Reading a nanobody interface on a DUF1033 protein

The nanobody covered a loop rich in aromatic side chains, bordered by acidic residues and lysines, on a DUF1033 family protein from Rossellomorea. The structures and the direction of every binding change came from computation, with no measurement to confirm them.

Target sequence: MEKRWRVVSTKSDAEPWWFFDGWEKDIMEEWTFKDKHDAIEKYIKDIQSFQEKFPHKKMKKYHSIAFWDKREVAFCEACDDDLQVYHGLILFEDDKPMVIIDDSETAYKIDESMKTNR

Starting nanobody, numbered sequentially rather than by an antibody scheme: QVQLVESGGGSVQAGGSLRLSCAASGNISSLDVMGWFRQAPGKEREGVAALDLENGRPYYADSVKGRFTVSLDNAKNTVYLQMNSLKPEDTALYYCAAADLEGPFSFSYGADGAYWGQGTQVTVSA

The two are predicted to dock like this:
């Protein structure tokens, strides 16, 4: 019953906000915090780091961000085609994506972090 | 304000094909995504496929990749799910879902503001 926050990175042929069954197999790194502010700081740091690596990004609901390079694709044998590879960042509160819509301070910090690199 | 109506369900033998349709009506201009979920008896509802309405890109659950194809007919505001090589494990009630630009959308965690159809049954016999 101990509250925790997690910052999770993924690598997948789908953006992180879809959360299809089995999405956890795509987790690359996971960081757990007992302090909400520490988790938000890590999330923002990771946004900045990923922006240095990947030229494209899109955010949904503040808790999920996709980063990609158009040249990074993965062959899908079942599809007989290449699929875009996405690097995801996700902010969790306990076992669910963190609900940020009513937390204007956190939303502002995330919005500002997304502006520092294209 | 958005209504979704599924059709095309039915019974088929393993290896067969079905095409589901989801017709959208109402204030549909703001929708960002349309997709398909399914729920088998005694199981949790699971995401099957989704179509990003901004760029037309489809997404699939691993269990259906290569067998199912999602597509859109803009003129009819209808999303299709073409299901090929059907297996008994695909038996479920299939739901169409849609979300607007502002709505949180998650096939695993629920989505406030998502619109749902009533469902159409697909039964695949051995």
């Amino acid at each position: 019953m101990e509250k925790r926050w997690r910052v999770v990175s993924t690598k997948s042929d789908a953006e992180p906000w879809w959360f299809f069954d089995g999405w956890e197999k795509d987790i690359m790194e996971e960081w757990t915090f007992k302090d909400k502010h520490d988790a938000i700081e890590k999330y923002i740091k990771d946004i900045q780091s990923f922006q240095e690596k990947f030229p494209h990004k899109k955010m949904k609901k503040y808790h999920s961000i996709a980063f990609w390079d158009k040249r990074e694709v993965a062959f899908c044998e079942a599809c007989d085609d290449d699929l875009q590879v996405y690097h995801g960042l996700i902010l969790f509160e306990d076992d669910k994506p963190m609900v940020i819509i009513d937390d204007s301070e956190t939303a502002y910090k995330i919005d500002e972090s997304m502006k520092t690199n294209r | 304000q958005v209504q979704l109506v599924e059709s095309g369900g039915g019974s088929v033998q393993a290896g067969g094909s079905l095409r589901l349709s989801c017709a959208a009506s109402g204030n549909i201009s703001s929708l960002d995504v349309m997709g398909w979920f399914r729920q088998a008896p005694g199981k949790e509802r699971e995401g099957v496929a989704a179509l990003d309405l901004e760029n037309g890109r489809p997404y699939y659950a691993d269990s259906v990749k290569g067998r199912f194809t999602v597509s859109l007919d803009n003129a009819k505001n209808t999303v299709y799910l073409q299901m090929n090589s059907l297996k008994p494990e695909d038996t479920a009630l299939y739901y169409c879902a849609a979300a607007d630009l502002e709505g949180p959308f998650s096939f695993s965690y629920g989505a406030d503001g998502a619109y749902w159809g009533q469902g159409t049954q697909v039964t695949v016999s051995a």

The loop presented W18, F19 and F20. The binder's CDR2 lay against W18 and F20, while its CDR3 paired with the loop's backbone and reached toward P97. Each variant was made from the working design, the best so far, and compared with it. All mutations were in the binder.

Y109S, in CDR3, lowered predicted affinity. The tyrosine had rested against the target's F19, F92, K96 and P97, a largely nonpolar patch that serine is probably too small to cover. The variant could not be placed reliably on the target, and it was dropped.

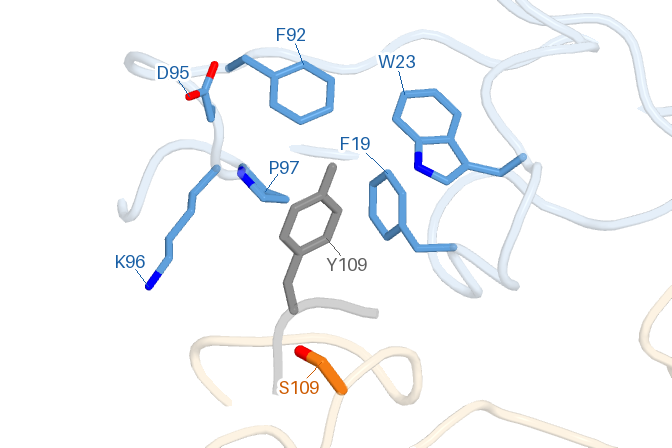
Y109S overlaid on the earlier pose near target F19, F92, K96 and P97, with the old side chain gray, the new one orange and target residues blue. These views use one predicted model apiece and draw its polar contacts as dashes; the text follows the consensus of the predictions, so the two can differ.

A50G with Y109Q left predicted affinity about the same. Binder G50 hardly reached target W18, Q109 found no lasting partner, and CDR3 lost its hydrogen bonds to the loop's backbone. New salt bridges, from binder D32 to target K61 and binder D52 to target K58 and K60, may have compensated. Neither mutation was kept.

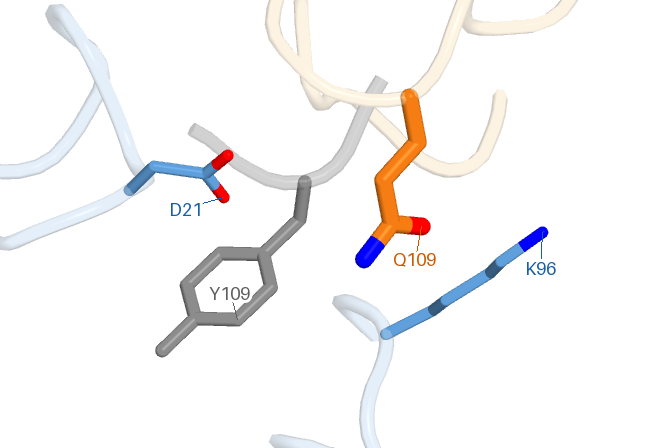
Y109Q near target D21 and K96, with the old binder overlaid on the new pose.

The combination R57T, F105Y and Y109F was predicted to diminish binding. Binder R57 had hydrogen-bonded to target Y86, F105 had touched target W18, and Y109 had covered its patch. No dependable pose emerged, so the loss could not be traced to any one mutation.

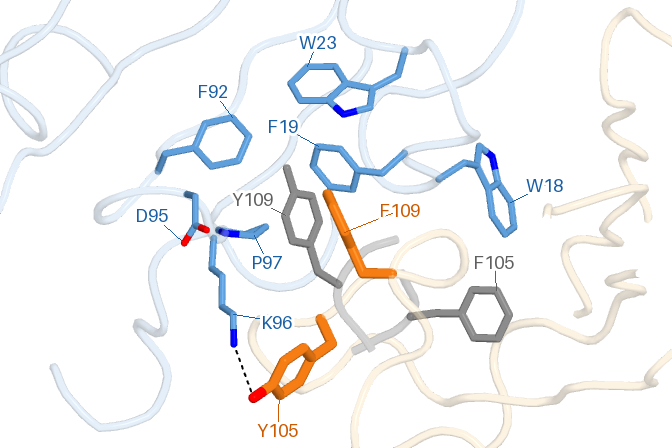
Y109F and F105Y with target W18, F19, F92 and P97.

Y59W, in CDR2, made no appreciable difference to predicted affinity. The tyrosine had contacted target A14, E15, W18 and F20, with a hydrogen bond to E15. Tryptophan retained only F20, and binder A50 switched from W18 to F20. The contacts did not explain why so much could be lost without cost. The starting design stayed in place.

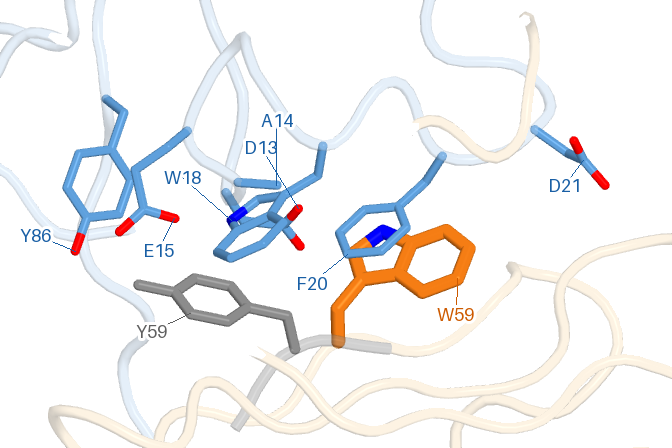
Y59W beside target A14, E15, W18 and F20.

Predicted affinity was lower with A50D, F107V and Y109G together. Binder A50 had touched target W18, F107 had lain against W18 and F20, and Y109 against F19 and its neighbors. Adding a charge beside an aromatic ring while removing two large side chains plausibly spoiled the nonpolar fit, though the pose was too uncertain to tell.

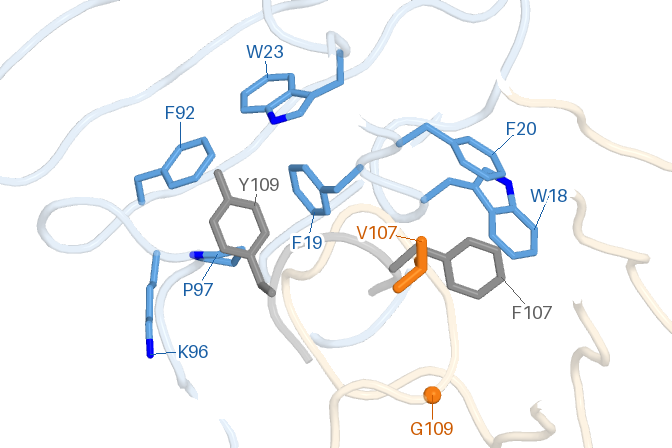
Y109G and F107V overlaid on the earlier pose near target W18, F19, F20 and P97.

F107Y plus S108Y was also predicted to diminish binding. These binder positions had formed backbone hydrogen bonds with target W18 and F19, respectively. Such pairing needs the chains to lie close, and the added hydroxyl or ring may have disturbed it. Without a trustworthy pose, this remained conjecture.

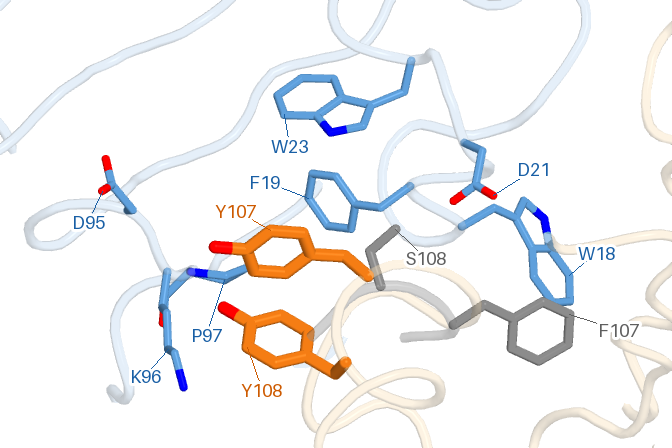
S108Y and F107Y next to target W18, F19 and W23.

Y59R was predicted to boost binding greatly. Arginine preserved the contacts with target A14, W18 and F20, replaced the hydrogen bond to E15 with a salt bridge, and added a hydrogen bond to Y86. Binder A61 also settled against target F20. A flexible chain with a charged tip seemed well suited to aromatic rings bordered by a glutamate. This became the working design.

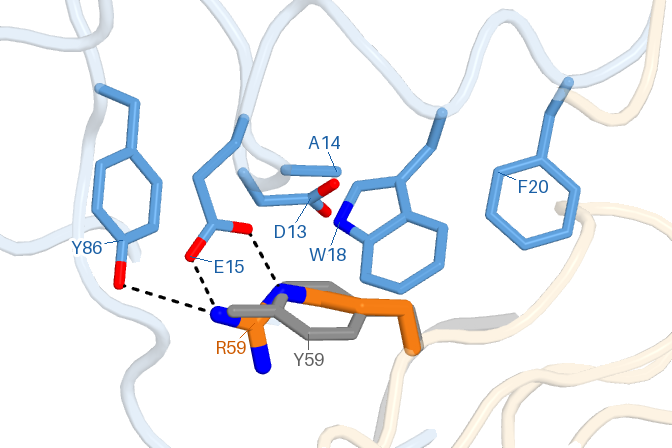
Y59R among target A14, E15, W18, F20 and Y86.

With R59N and G103Y, predicted affinity was higher again. Asparagine still touched target W18 and F20 but gave up A14, E15 and Y86, and binder R57 took over the salt bridge to E15. In CDR3, Y103 only grazed target K61, and the backbone hydrogen bond to that lysine passed from binder position 103 to L101. The shorter residue at 59 may have made room for R57, but the credit could not be divided. Both mutations were carried forward.

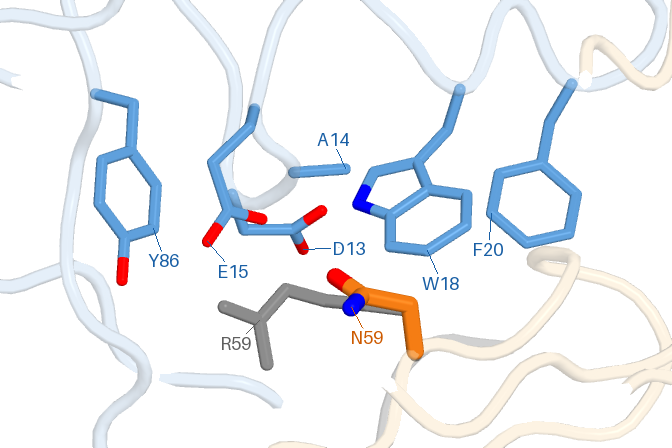
R59N with target E15, W18, F20 and Y86.

D52N, R57W and L101R together gave a much lower predicted affinity. Binder D52 had formed a salt bridge with target K58, R57 had engaged E15 and Y86, and L101 had bonded to K61 through its backbone. All three replacements made only glancing contact. Losing two charge pairs and placing arginine near a lysine were plausible causes.

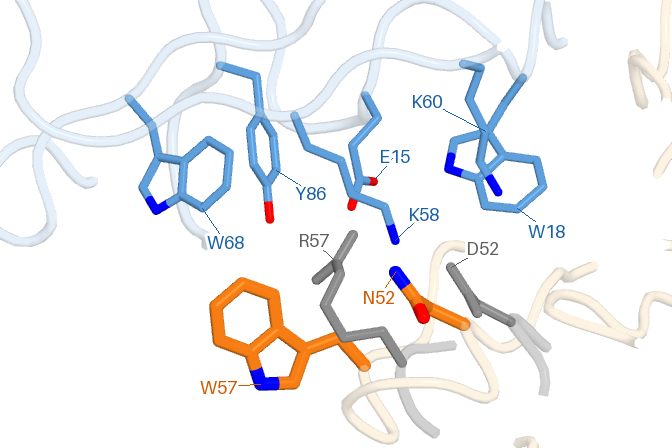
R57W and D52N near target E15, K58 and Y86.

N59Y, which restored the original tyrosine, was predicted to diminish binding sharply. The ring touched target W18 and F20, as asparagine had, and hydrogen-bonded to E15. However, binder R57 traded its E15 salt bridge for a hydrogen bond to the backbone of target D13, and binder A61 left F20. This single mutation suggested that a ring at 59 cost its neighbors better contacts.

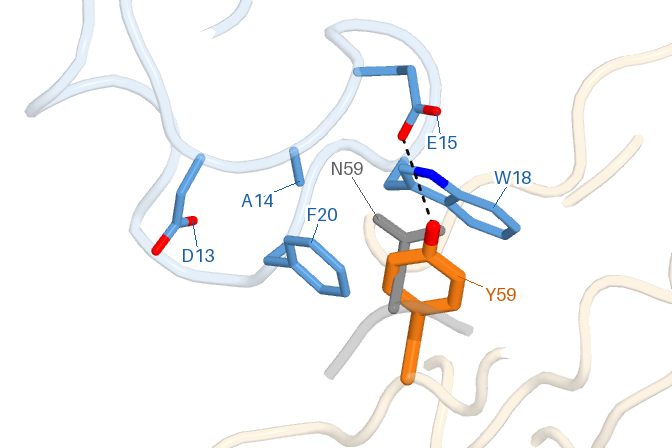
N59Y beside target D13, E15, W18 and F20.

Predicted affinity fell far below that of the working design with A50W, R57M and F107V. The set put a bulky ring where binder A50 had met target W18, removed the charge that paired with E15, and shrank the side chain covering W18 and F20. Any of these might have mattered, and no convincing pose was found to separate them.

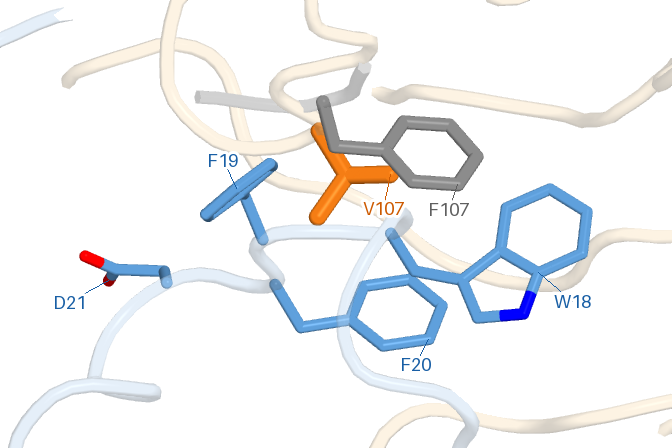
F107V with target W18, F19 and F20.

Pairing N59Y with P104T made predicted affinity much lower. Binder P104 had only brushed target K61, and threonine held no persistent contact. Tyrosine added contacts with target A14 and E15, but binder A61 again lost F20, and F107 lost its side-chain contact with W18. Since N59Y alone had caused a large drop, the effect of P104T was unclear.

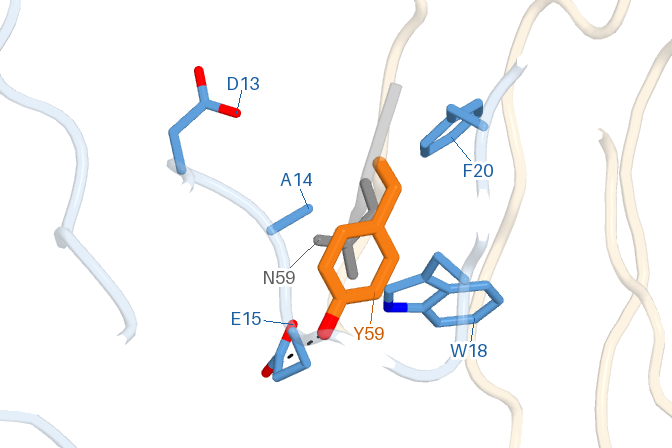
N59Y against target A14, E15, W18 and F20.

S108R left predicted affinity essentially unchanged. Arginine kept the backbone pairing and packing with target F19, lost serine's additional hydrogen bond to that backbone, and formed salt bridges with target D21 and E24. Exposed salt bridges often yield little because water competes for both charges, so the exchange may have been even. The working design kept serine.

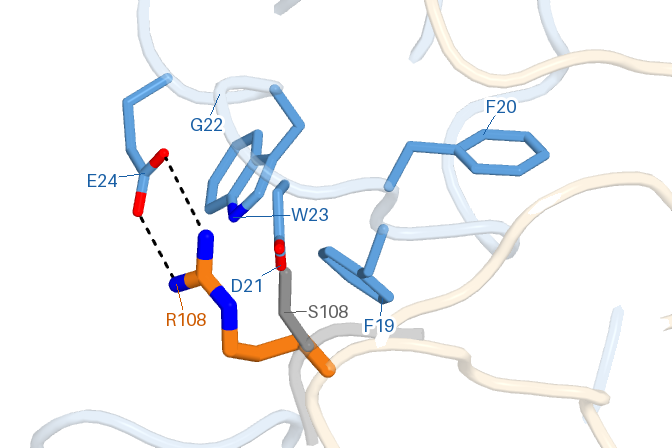
S108R near target F19, D21 and E24.

D52Y was predicted to diminish binding despite making new contacts. Tyrosine hydrogen-bonded to target E15, W17 and W18 and lay against E15 and W18. Yet the salt bridges to target K58 from binder positions 52 and 54 both disappeared, as did binder R57's packing on Y86 and L101's bond to K61. Pairing with the lysine appeared to be worth more than the ring's gains.

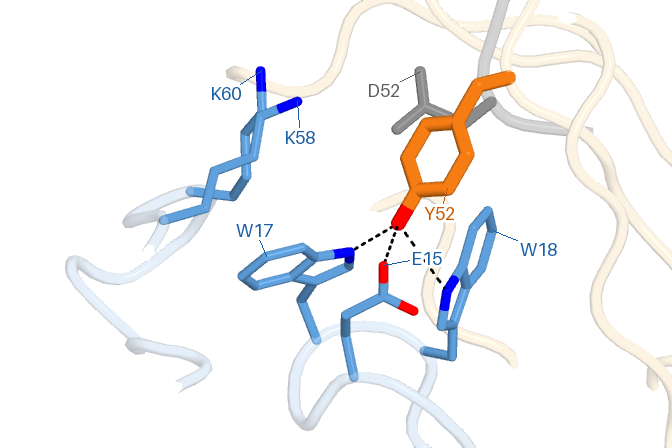
D52Y among target E15, W17, W18 and K58.

Predicted affinity held about level with S106M. Methionine touched target F19, as serine had, and extended to P97. Nearby, binder Y109 gained a hydrogen bond to the backbone of target D95 but lost F92. The gains and losses may have canceled, and the mutation was not retained.

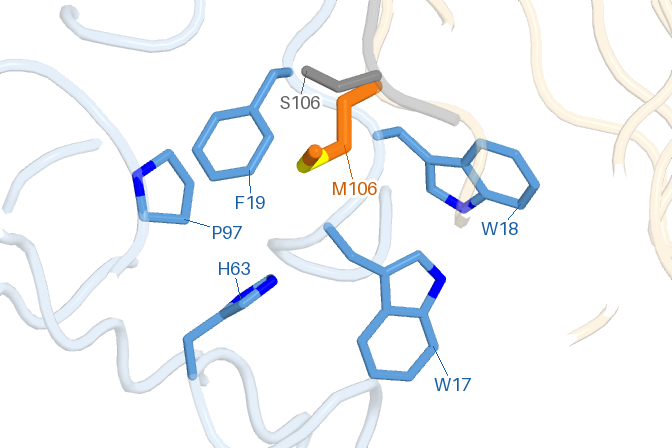
S106M beside target F19 and P97.

N59Y, E102L and S106V were together predicted to diminish binding greatly. Binder N59 had touched target W18 and F20, E102 had skimmed target K61 and I101, and S106 had met F19. The variant had no reliable pose. Tyrosine at 59 could have accounted for the loss, leaving the other two mutations unjudged.

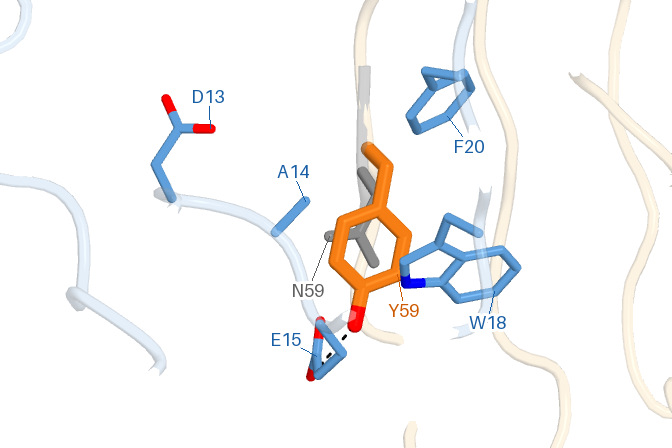
N59Y near target E15, W18 and F20.

A50V, E102D and S108R gave a higher predicted affinity. Binder V50 stayed against target W18 with a larger nonpolar side chain, and D102 turned a faint contact with target K61 into a backbone hydrogen bond. R108 traded serine's extra hydrogen bond for a salt bridge to target E24. Binder N59 gained target A14 and Y109 bonded to the D95 backbone, while F107 lost its packing on W18. S108R alone had been neutral, so the gain probably involved the other mutations or their combination. All three were kept.

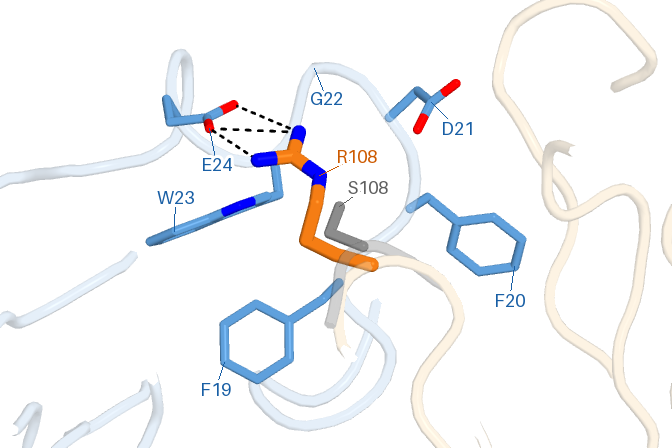
S108R with target F19 and E24.

That variant was the best overall. It differed from the start by A50V, Y59N, E102D, G103Y and S108R, and had a confidently modelled interface and a much higher predicted affinity.

Final nanobody: QVQLVESGGGSVQAGGSLRLSCAASGNISSLDVMGWFRQAPGKEREGVAVLDLENGRPNYADSVKGRFTVSLDNAKNTVYLQMNSLKPEDTALYYCAAADLDYPFSFRYGADGAYWGQGTQVTVSA

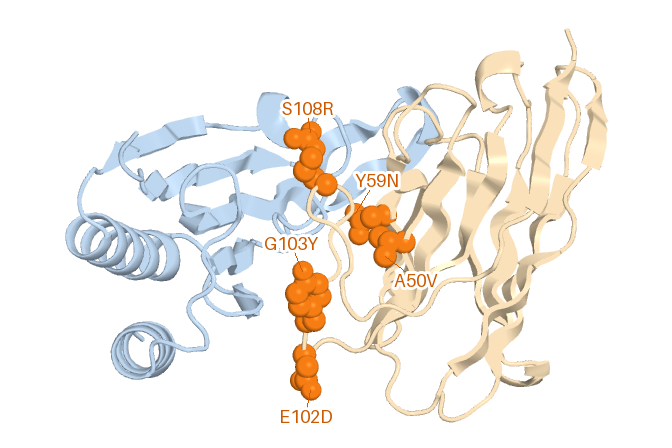
The final complex, with the target pale blue, the binder pale orange and side chains that differ from the start as orange spheres.

The predictions favored a binder that covered the target's W18, F19 and F20 and matched the charges around them. At the center, this meant a modest nonpolar residue at binder position 50, phenylalanine at 107, and backbone pairing from 107 and 108. Tyrosine at 109 suited the patch around target F92 and P97, although one variant managed without it by making other contacts. Position 108 accepted serine or arginine, and 106 accepted serine or methionine.

Around the rim, the predictions favored acidic residues at binder positions 52 and 54 facing target K58, arginine at 57 facing E15 and Y86, and a CDR3 backbone bond to K61. Position 59 did best with a polar, nonaromatic side chain, either arginine or, in the presence of Y103, asparagine. They argued against returning to tyrosine at 59, serine at 109, and giving up the CDR2 salt bridges for bulky rings, even when a ring made more contacts of its own.